# Side-chain changes in an antibody Fv against an archaeal SCP2 domain-containing protein

The target was an SCP2 domain-containing protein from Archaea.

Target sequence: MGQKSGGRKMSGLKTFLEELTKKINEKALNLVKEWIGDKYHGKIIEFEVGDIKGMQKAYHIVFTKKGAKFKEGEYPSPDLIYRSDEETLKGVLAGKIPEKEVRKTWKLIIMGDAHEMDPFSHIVATALKG

Starting Fv, numbered sequentially along each chain: VH: QVQLVQSGAEVKKPGSSVKVSCKASGYTLSDNFTHWVRQAPGQGLEWMGEILPSLAYIDYNQRFKGRVTITADESTSTAYMELSSLRSEDTAVYYCARNDDLGGFMLDIWGQGTLVTVSS VL: DIVMTQTPLSLSVTPGQPASISCRSSQSLLNSFGITLLHWYLQKPGQSPQLLIYEVSNRASGVPDRFSGSGSGTDFTLKISRVEAEDVGVYYCMQGYMAPVTFGQGTKLEIK

Predicted structure:
């Protein structure tokens, strides 16, 4: 679970996901509402630090018509799970590591409802637009 | 007017460090990726790394392995690149550039460049 | 790392004549949104690089229509229909698909 160069001063995945959640609410809220629609239930995307053997820690983002909320820990039945090392998860979410490249090598494992991937990726990409 | 203005040329001795600044105007530095690219005399372009300050996202080219530190100061709208343990082959023009595209790399605005000369 | 290979590395052209520069990537640059992340830059003498063509074929603002880009898969081409004196410089292709960002070796365009 290496950090990139710069050691401990680089942000961990928790801080990254917290700030990303804020940017989603600031810049992509309408896309969240469109994705959720009139459904009673929200959607939950989980991020797990680990590999094929298992995970060490987890975070999730809860999406509802009101927006996105960051939470620490596992969720019992998330709609979609991204599992990898912290740097790969950050790079994929930041649009700097193509997910298909790291899936080919099992460096990124995606589990759950695959049709949620594209709407979620679009929301994240919109949130990062400067 | 969107622009990037870099600090002036520097002459350094081997083993020392250099810190180049890149001041952004006309846009919000913290919401955009800033990249660093260098060009040795008569040579091509070499990507050094990038920063997105609002997400505290930093990535470095492994070829520099621990010698490059990229930072940003939102209050002055300035990004910095520091290269340590300088060698003569680090003599180059160092550019900062803005990434204006989503989901990838497109360097649309470049600073004027900063010549760093490393000689004894 | 994605290797970008340009040919030729040097090109000497009579004004008014066409020029063509090839760039090959070691893998596909097509992202999940259907966009091929191949860009061209021009570095005029004494200047910083400037974006010329983005996403294979789109001209950047202010770029004359005598410049065009094309390509598919891993093979890309920059064409200048009629070379002018102001086109002198070094042309670089760049892959914007993933880090580390990599450039072609450059093609120096000179006037005969």
């Amino acid at each position: 679970m290496g950090q990139k160069s710069g050691g401990r001063k680089m942000s961990g995945l928790k801080t990254f996901l917290e700030e990303l959640t804020k940017k989603i609410n600031e810049k992509a809220l309408n896309l969240v509402k469109e994705w959720i629609g009139d459904k009673y239930h929200g959607k939950i995307i989980e991020f797990e630090v680990g590999d094929i053997k298992g995970m060490q820690k987890a975070y999730h983002i809860v999406f509802t018509k009101k927006g996105a909320k960051f939470k620490e820990g596992e969720y019992p039945s998330p709609d979609l799970i991204y599992r990898s090392d912290e740097e790969t998860l950050k790079g994929v979410l930041a649009g700097k590591i193509p997910e298909k490249e790291v899936r080919k090598t099992w460096k990124l494992i995606i589990m759950g409802d695959a049709h949620e991937m594209d709407p979620f990726s679009h929301i994240v990409a919109t949130a990062l637009k400067g | 007017q969107v622009q990037l203005v870099q600090s002036g040329a520097e002459v350094k001795k081997p083993g020392s460090s250099v810190k180049v600044s890149c001041k952004a105007s006309g846009y919000t530095l913290s919401d955009n990726f800033t990249h660093w690219v260098r060009q040795a005399p008569g040579q091509g372009l070499e990507w050094m790394g990038e920063i997105l300050p609002s997400l505290a996202y930093i990535d470095y080219n492994q070829r520099f392995k621990g010698r490059v530190t990229i930072t940003a100061d939102e209050s002055t709208s300035t990004a910095y690149m520091e290269l340590s343990s300088l060698r003569s082959e680090d003599t180059a023009v160092y550019y900062c550039a803005r990434n204006d595209d989503l989901g990838g790399f497109m360097l649309d605005i470049w600073g004027q460049g900063t010549l760093v000369t490393v000689s004894s | 790392d994605i290797v970008m290979t340009q040919t030729p590395l040097s090109l000497s052209v009579t004004p008014g004549q066409p020029a063509s520069i090839s760039c090959r990537s070691s893998q596909s640059l097509l992202n999940s949104f259907g966009i091929t992340l191949l860009h061209w830059y021009l570095q005029k003498p004494g200047q910083s690089p400037q974006l010329l063509i983005y996403e294979v074929s789109n001209r950047a603002s202010g770029v004359p229509d005598r410049f065009s880009g094309s390509g598919s898969g891993t093979d890309f081409t920059l064409k200048i229909s009629r070379v002018e004196a102001e086109d002198v410089g070094v042309y670089y292709c760049m892959q914007g698909y993933m880090a580390p960002v990599t450039f072609g070796q450059g093609t120096k365009l000179e006037i005969k």

All structures and binding outcomes here were computed predictions, not laboratory measurements.

## Glutamate in place of heavy-chain Asn99

The first candidate put glutamate in place of heavy-chain Asn99, in CDR-H3, and computed binding went up. The asparagine had hydrogen-bonded to target Lys96, whereas glutamate formed a salt bridge with it. Pairing opposite charges probably outweighed the loss of backbone hydrogen bonds from heavy-chain Gly104 to target Gly95 and Lys96. This candidate became the baseline.

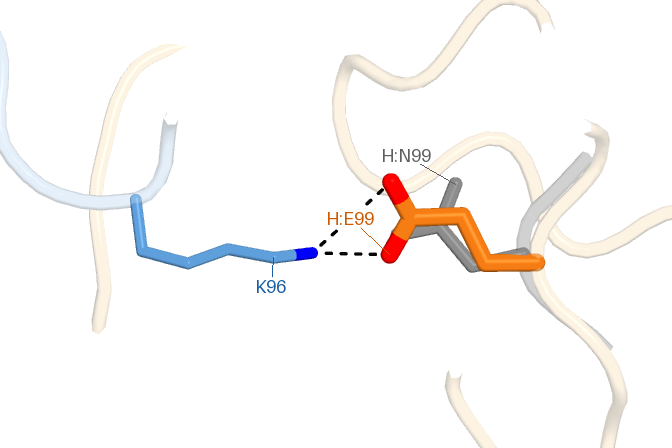
Glutamate (orange) in place of heavy-chain Asn99 (gray), with target Lys96 (blue). Throughout, dashed lines are the polar contacts of just the one model drawn; the discussion ignores those that don't recur across predictions.

## Glutamate in place of heavy-chain Tyr57

With glutamate in place of heavy-chain Tyr57, in CDR-H2, the candidate ranked far lower and was dropped. The tyrosine had rested against target Phe16, Lys90, Gly91, Ala94 and Lys96, but the variant could not be placed reliably on the target. A carboxylate is probably a poor substitute for a broad ring on this surface, even with lysines nearby.

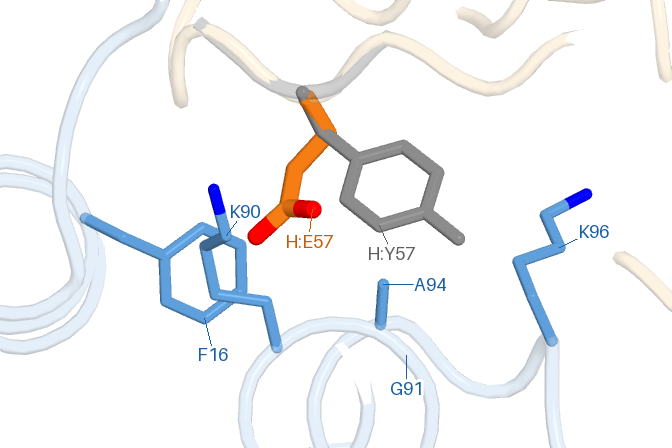
Glutamate in place of heavy-chain Tyr57, laid onto the baseline pose, with target Phe16, Lys90 and Lys96.

## Aspartate in place of heavy-chain Tyr57, valine in place of light-chain Met98

Aspartate in place of heavy-chain Tyr57 came with valine in place of light-chain Met98, in CDR-L3, and the pair scored far below the baseline. Tyr57 had covered the patch around target Phe16, and Met98 had touched target Pro98. No dependable binding arrangement emerged for the variant. Another acid in place of the ring was the likelier cause, though valine was never tested alone. Neither change was kept.

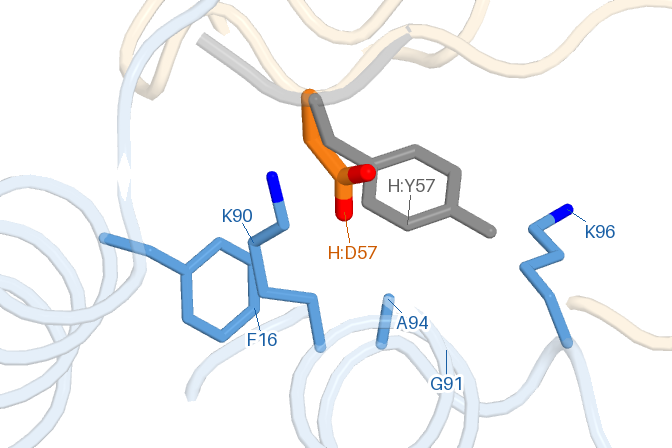
Aspartate in place of heavy-chain Tyr57, laid onto the baseline pose, with target Phe16, Gly91 and Ala94.

## Glycine in place of heavy-chain Ala56

Glycine in place of heavy-chain Ala56, in CDR-H2, ranked higher. The alanine's backbone had already hydrogen-bonded to target Ser11, and with glycine the bond ran from backbone to backbone. Elsewhere, the backbone of heavy-chain Leu55 gained a bond to Ser11, heavy-chain Ile58 settled against target Lys9, and heavy-chain Ala72 made a main-chain hydrogen bond with target Arg8.

Glycine's small size and conformational freedom plausibly let the target's N-terminal stretch lie closer along the antibody. Gly56 joined Glu99 in the baseline.

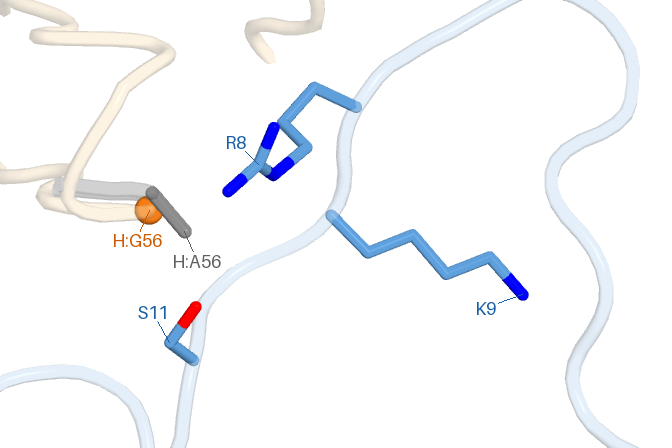
Glycine in place of heavy-chain Ala56, with target Arg8, Lys9 and Ser11.

## Proline in place of heavy-chain Leu102

Proline in place of heavy-chain Leu102, in CDR-H3, left computed binding about level. The leucine had made no consistent contact, while proline lay against target Leu128 and Lys129, and light-chain Phe33 reached target Ala125. However, heavy-chain Asp101 lost its hydrogen bond and packing with target Gly130. The gains and losses may have cancelled, and leucine stayed.

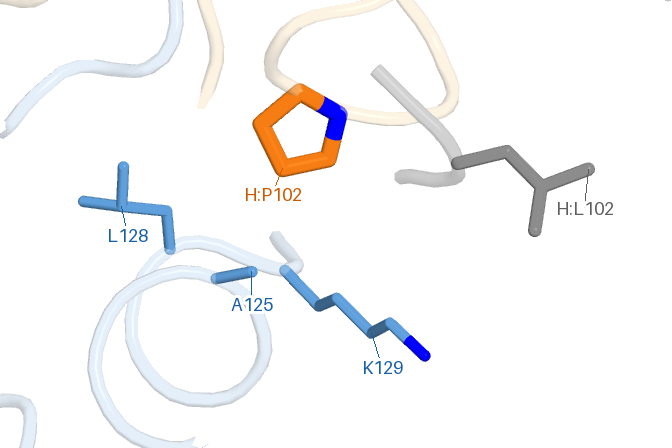
Proline in place of heavy-chain Leu102, with the earlier binder laid onto the new pose beside target Ala125, Leu128 and Lys129.

## Tyrosine in place of heavy-chain Asn32, isoleucine in place of light-chain Val101

A candidate with tyrosine in place of heavy-chain Asn32 (CDR-H1) and isoleucine in place of light-chain Val101 (CDR-L3) ranked about even with the baseline. Tyrosine packed against target Gly130, which asparagine had only grazed, and neither light-chain residue engaged the target steadily. Extra contact with a terminal glycine seemed to offer little, and the pair was set aside.

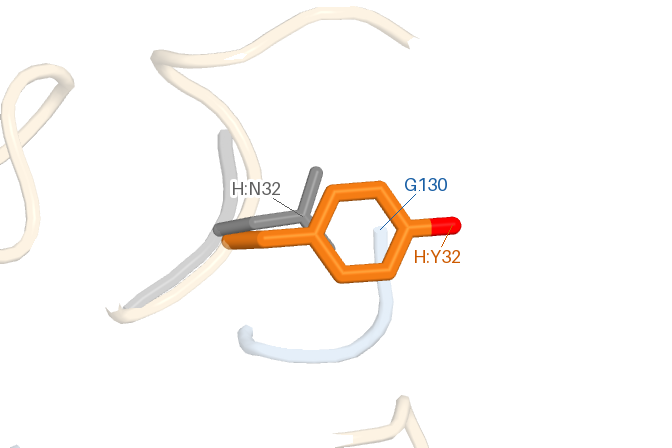
Tyrosine in place of heavy-chain Asn32, with target Gly130.

## Phenylalanine in place of heavy-chain Gly103

Computed binding went down sharply with phenylalanine in place of heavy-chain Gly103, in CDR-H3. Neither residue made a lasting target contact, yet heavy-chain Asp101 lost its hold on target Gly130, and light-chain Phe33 came away from target Ser121. The harm was probably indirect, with the loop needing glycine's compactness or flexibility. Glycine was retained.

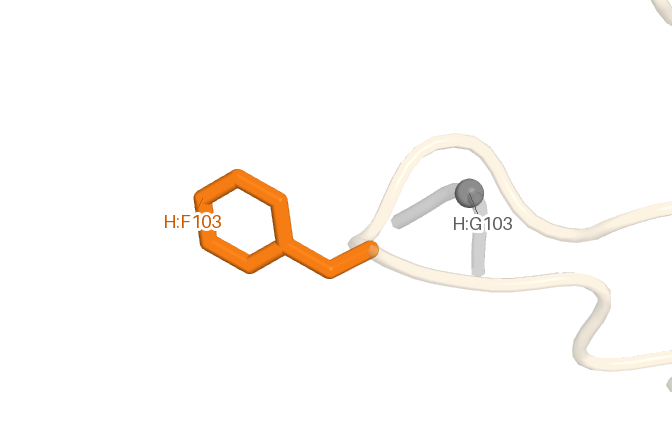
Phenylalanine in place of heavy-chain Gly103, with no target residue near enough to draw.

## Valine in place of light-chain Phe33

Valine in place of light-chain Phe33, in CDR-L1, scored about the same as the baseline and was not adopted. The ring had leaned on target Ser121, and the smaller valine found no regular partner. That contact therefore appeared to contribute little.

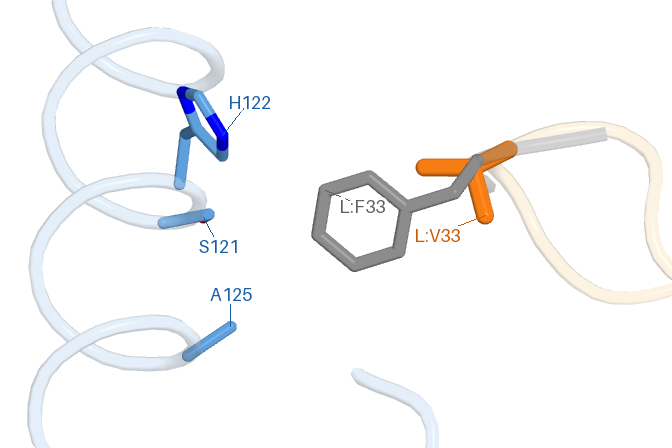
Valine in place of light-chain Phe33, with target Ser121, His122 and Ala125.

## Lysine in place of heavy-chain Leu55

Lysine in place of heavy-chain Leu55, in CDR-H2, ranked far lower and was discarded. The leucine had nestled against Phe16, Glu19, Leu20 and Lys23 on one face of a target helix, with its backbone bonded to target Ser11. With lysine, the predicted complex became uncertain. A positive charge probably fitted badly against the nonpolar Phe16 and Leu20 and beside Lys23.

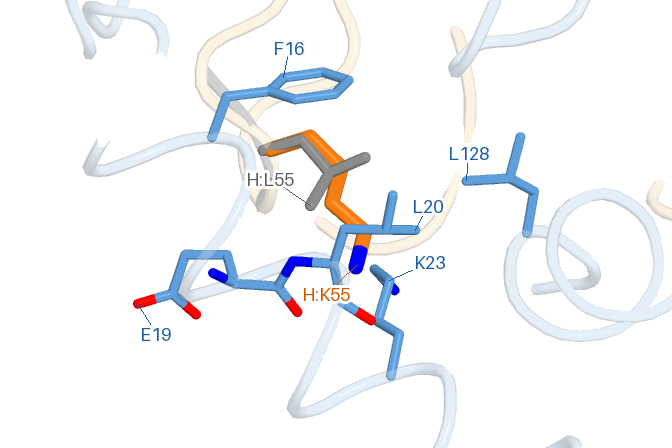
Lysine in place of heavy-chain Leu55, laid onto the baseline pose, with target Phe16, Glu19, Leu20 and Lys23.

## Glutamine in place of heavy-chain Tyr57

Glutamine in place of heavy-chain Tyr57 sent computed binding steeply down. Where tyrosine had bridged target Phe16 and the stretch from Lys90 to Lys96, glutamine gave no trustworthy placement. Since glutamine is neutral, this suggested that losing the ring was damaging even without an added charge. Tyrosine stayed.

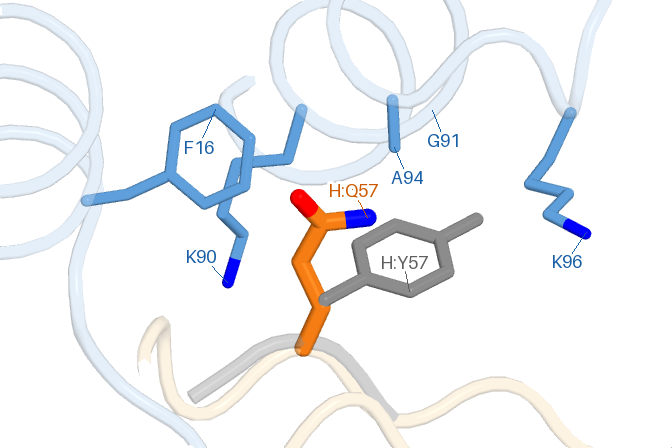
Glutamine in place of heavy-chain Tyr57, laid onto the baseline pose, with target Phe16, Lys90 and Lys96.

## Alanine in place of heavy-chain Gly56, lysine in place of heavy-chain Asp100

This candidate combined alanine in place of heavy-chain Gly56 with lysine in place of heavy-chain Asp100, in CDR-H3, and scored far below the baseline. The antibody shifted on the target, and the glycine's backbone bond with target Ser11 gave way to a glancing contact. Heavy-chain Pro53 and Ala72 lost their hydrogen bonds to target Arg8, and heavy-chain Leu55 lost its bond to Ser11.

These losses fitted the earlier preference for glycine. Position 100 had no stable target contact before or after, but its charge reversal could also have contributed. Both changes were dropped.

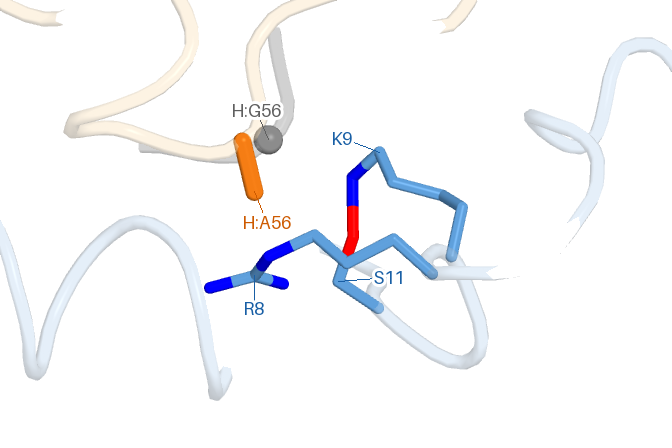
Alanine in place of heavy-chain Gly56, with target Arg8, Lys9 and Ser11.

## Valine in place of heavy-chain Leu55

With valine in place of heavy-chain Leu55, the candidate ranked much lower. Valine still met target Phe16 and Glu19 and touched Leu128, but lacked leucine's contacts with Leu20, Lys23 and Ser11. The hydrogen bond from heavy-chain Ser54 to target Lys23 also disappeared, as did the salt bridge from heavy-chain Glu74 to target Arg8. The site apparently needed reach as well as hydrophobicity, and the baseline stood.

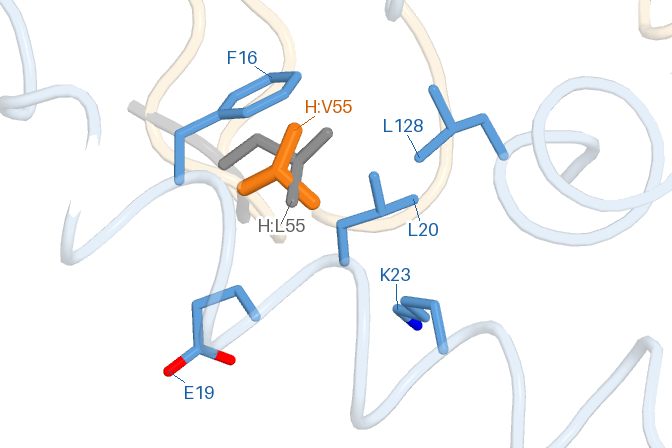
Valine in place of heavy-chain Leu55, with target Phe16, Glu19, Leu20, Lys23 and Leu128.

## Methionine in place of heavy-chain Leu55, asparagine in place of heavy-chain Asp101

Methionine in place of heavy-chain Leu55 was paired with asparagine in place of heavy-chain Asp101, in CDR-H3, and computed binding went up. Methionine kept the packing against target Phe16, Glu19, Leu20 and Lys23 and added Leu128, although the backbone bond to Ser11 was gone. Asparagine only brushed target Lys129 and Gly130, where aspartate had hydrogen-bonded to the Gly130 backbone.

A long, flexible, nonpolar side chain may have filled the space between the target's helices better, but removing the aspartate's charge could also have helped. Neither change was tested alone, and both entered the baseline.

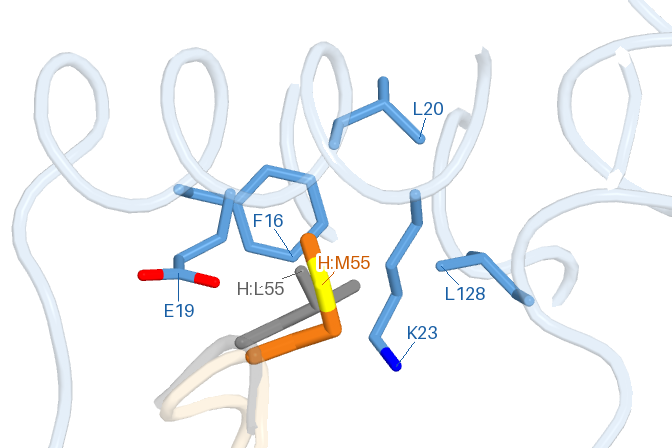
Methionine in place of heavy-chain Leu55, with target Phe16, Glu19, Leu20, Lys23 and Leu128.

## Serine in place of heavy-chain Gly56

Serine in place of heavy-chain Gly56 scored below the baseline and was not kept. It sat against target Ser11 without glycine's backbone-to-backbone hydrogen bond. As with alanine, even a small side chain seemed to hinder the close approach of the two main chains.

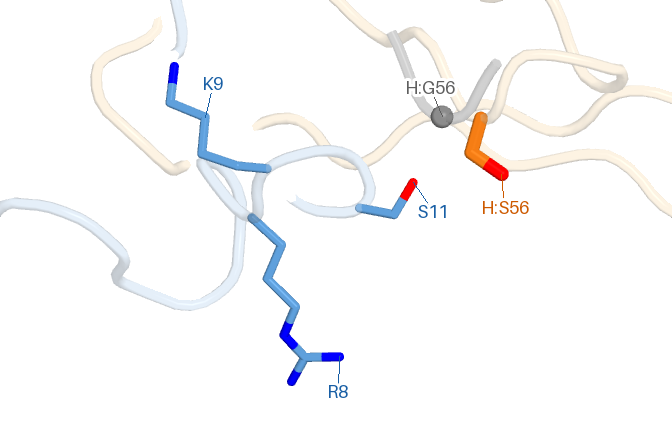
Serine in place of heavy-chain Gly56, with target Arg8, Lys9 and Ser11.

## Threonine in place of heavy-chain Tyr57

The candidate with threonine in place of heavy-chain Tyr57 ranked far lower, and its position on the target could not be modelled with confidence. A short, branched side chain presumably could not span the surface that tyrosine had covered, from target Phe16 across to Ala94 and Lys96. The baseline was unchanged.

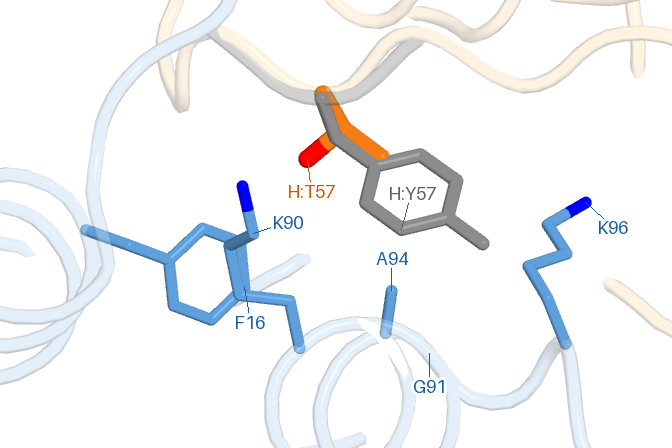
Threonine in place of heavy-chain Tyr57, laid onto the baseline pose, with target Phe16, Ala94 and Lys96.

## Arginine in place of light-chain Tyr97

Computed binding went far down with arginine in place of light-chain Tyr97, in CDR-L3. The tyrosine had lain across target Pro98, Lys100 and Glu101 while hydrogen-bonding to Glu101. Arginine could in principle pair with that glutamate, but no reliable complex was predicted. Losing the ring and placing a positive charge near Lys100 were both plausible causes, and the change was discarded.

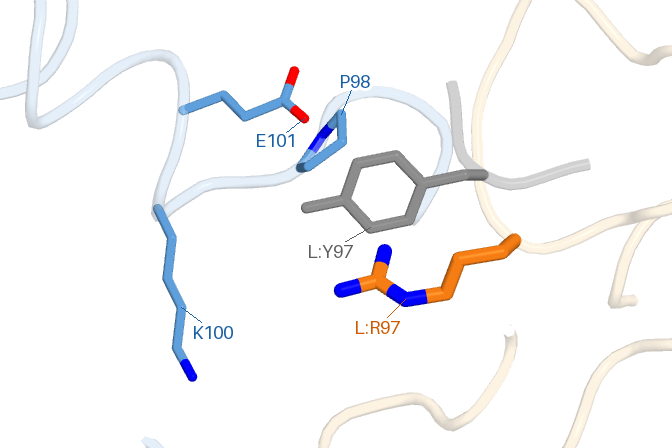
Arginine in place of light-chain Tyr97, with target Pro98, Lys100 and Glu101.

## Phenylalanine in place of heavy-chain Tyr57, glutamine in place of heavy-chain Glu99

Phenylalanine in place of heavy-chain Tyr57, together with glutamine in place of heavy-chain Glu99, scored far below the baseline. Phenylalanine touched the same target residues as tyrosine, while glutamine reduced the salt bridge with target Lys96 to a hydrogen bond. Heavy-chain Ile58 also lost contact with target Lys9. The earlier gain from Glu99 pointed to the lost charge as one cause, but a role for the tyrosine hydroxyl could not be excluded. Neither change was carried forward.

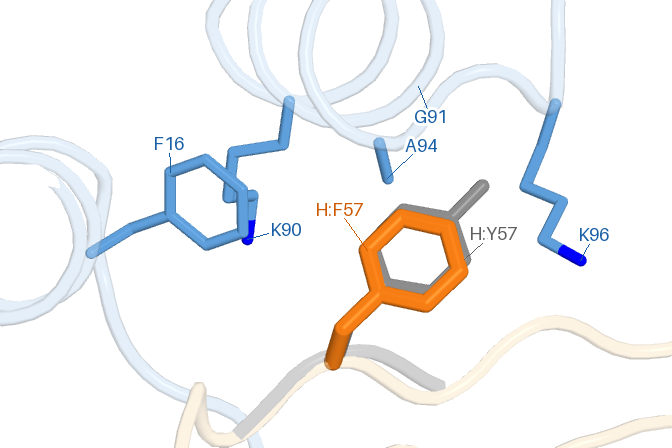
Phenylalanine in place of heavy-chain Tyr57, with target Phe16, Lys90, Gly91, Ala94 and Lys96.

## The resulting design

The best design carried heavy-chain Met55, Gly56, Glu99 and Asn101, with the light chain unchanged. It ranked far higher than the starting Fv, and its interface was predicted with confidence.

Final sequence: VH: QVQLVQSGAEVKKPGSSVKVSCKASGYTLSDNFTHWVRQAPGQGLEWMGEILPSMGYIDYNQRFKGRVTITADESTSTAYMELSSLRSEDTAVYYCAREDNLGGFMLDIWGQGTLVTVSS VL: DIVMTQTPLSLSVTPGQPASISCRSSQSLLNSFGITLLHWYLQKPGQSPQLLIYEVSNRASGVPDRFSGSGSGTDFTLKISRVEAEDVGVYYCMQGYMAPVTFGQGTKLEIK

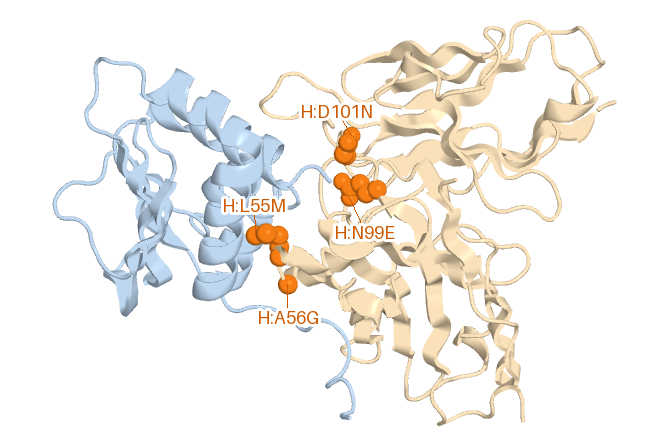
The whole final complex, with the target in pale blue, the binder in pale orange and the side chains that differ from the start as orange spheres.

## What the predictions favored

In CDR-H2, the predictions favored a long nonpolar side chain at heavy-chain position 55, methionine or leucine, against target Phe16 and Leu20. They preferred glycine at position 56 beside the backbone of target Ser11, and tyrosine at position 57 over target Phe16, Gly91 and Ala94.

Around target Lys96, they favored an acid at heavy-chain position 99, alongside the salt bridge from heavy-chain Glu50 and the packing of heavy-chain Phe33 and Phe105, three residues that were never varied. They also favored keeping light-chain Tyr97 against target Pro98, Lys100 and Glu101.

The changes to avoid, by these predictions, were lysine or valine at heavy-chain position 55, even small side chains at 56, polar nonaromatic residues at 57, a bulky ring at 103, and arginine at light-chain position 97. Adding or removing peripheral contacts near target Ser121 and Gly130 did little in itself for computed binding.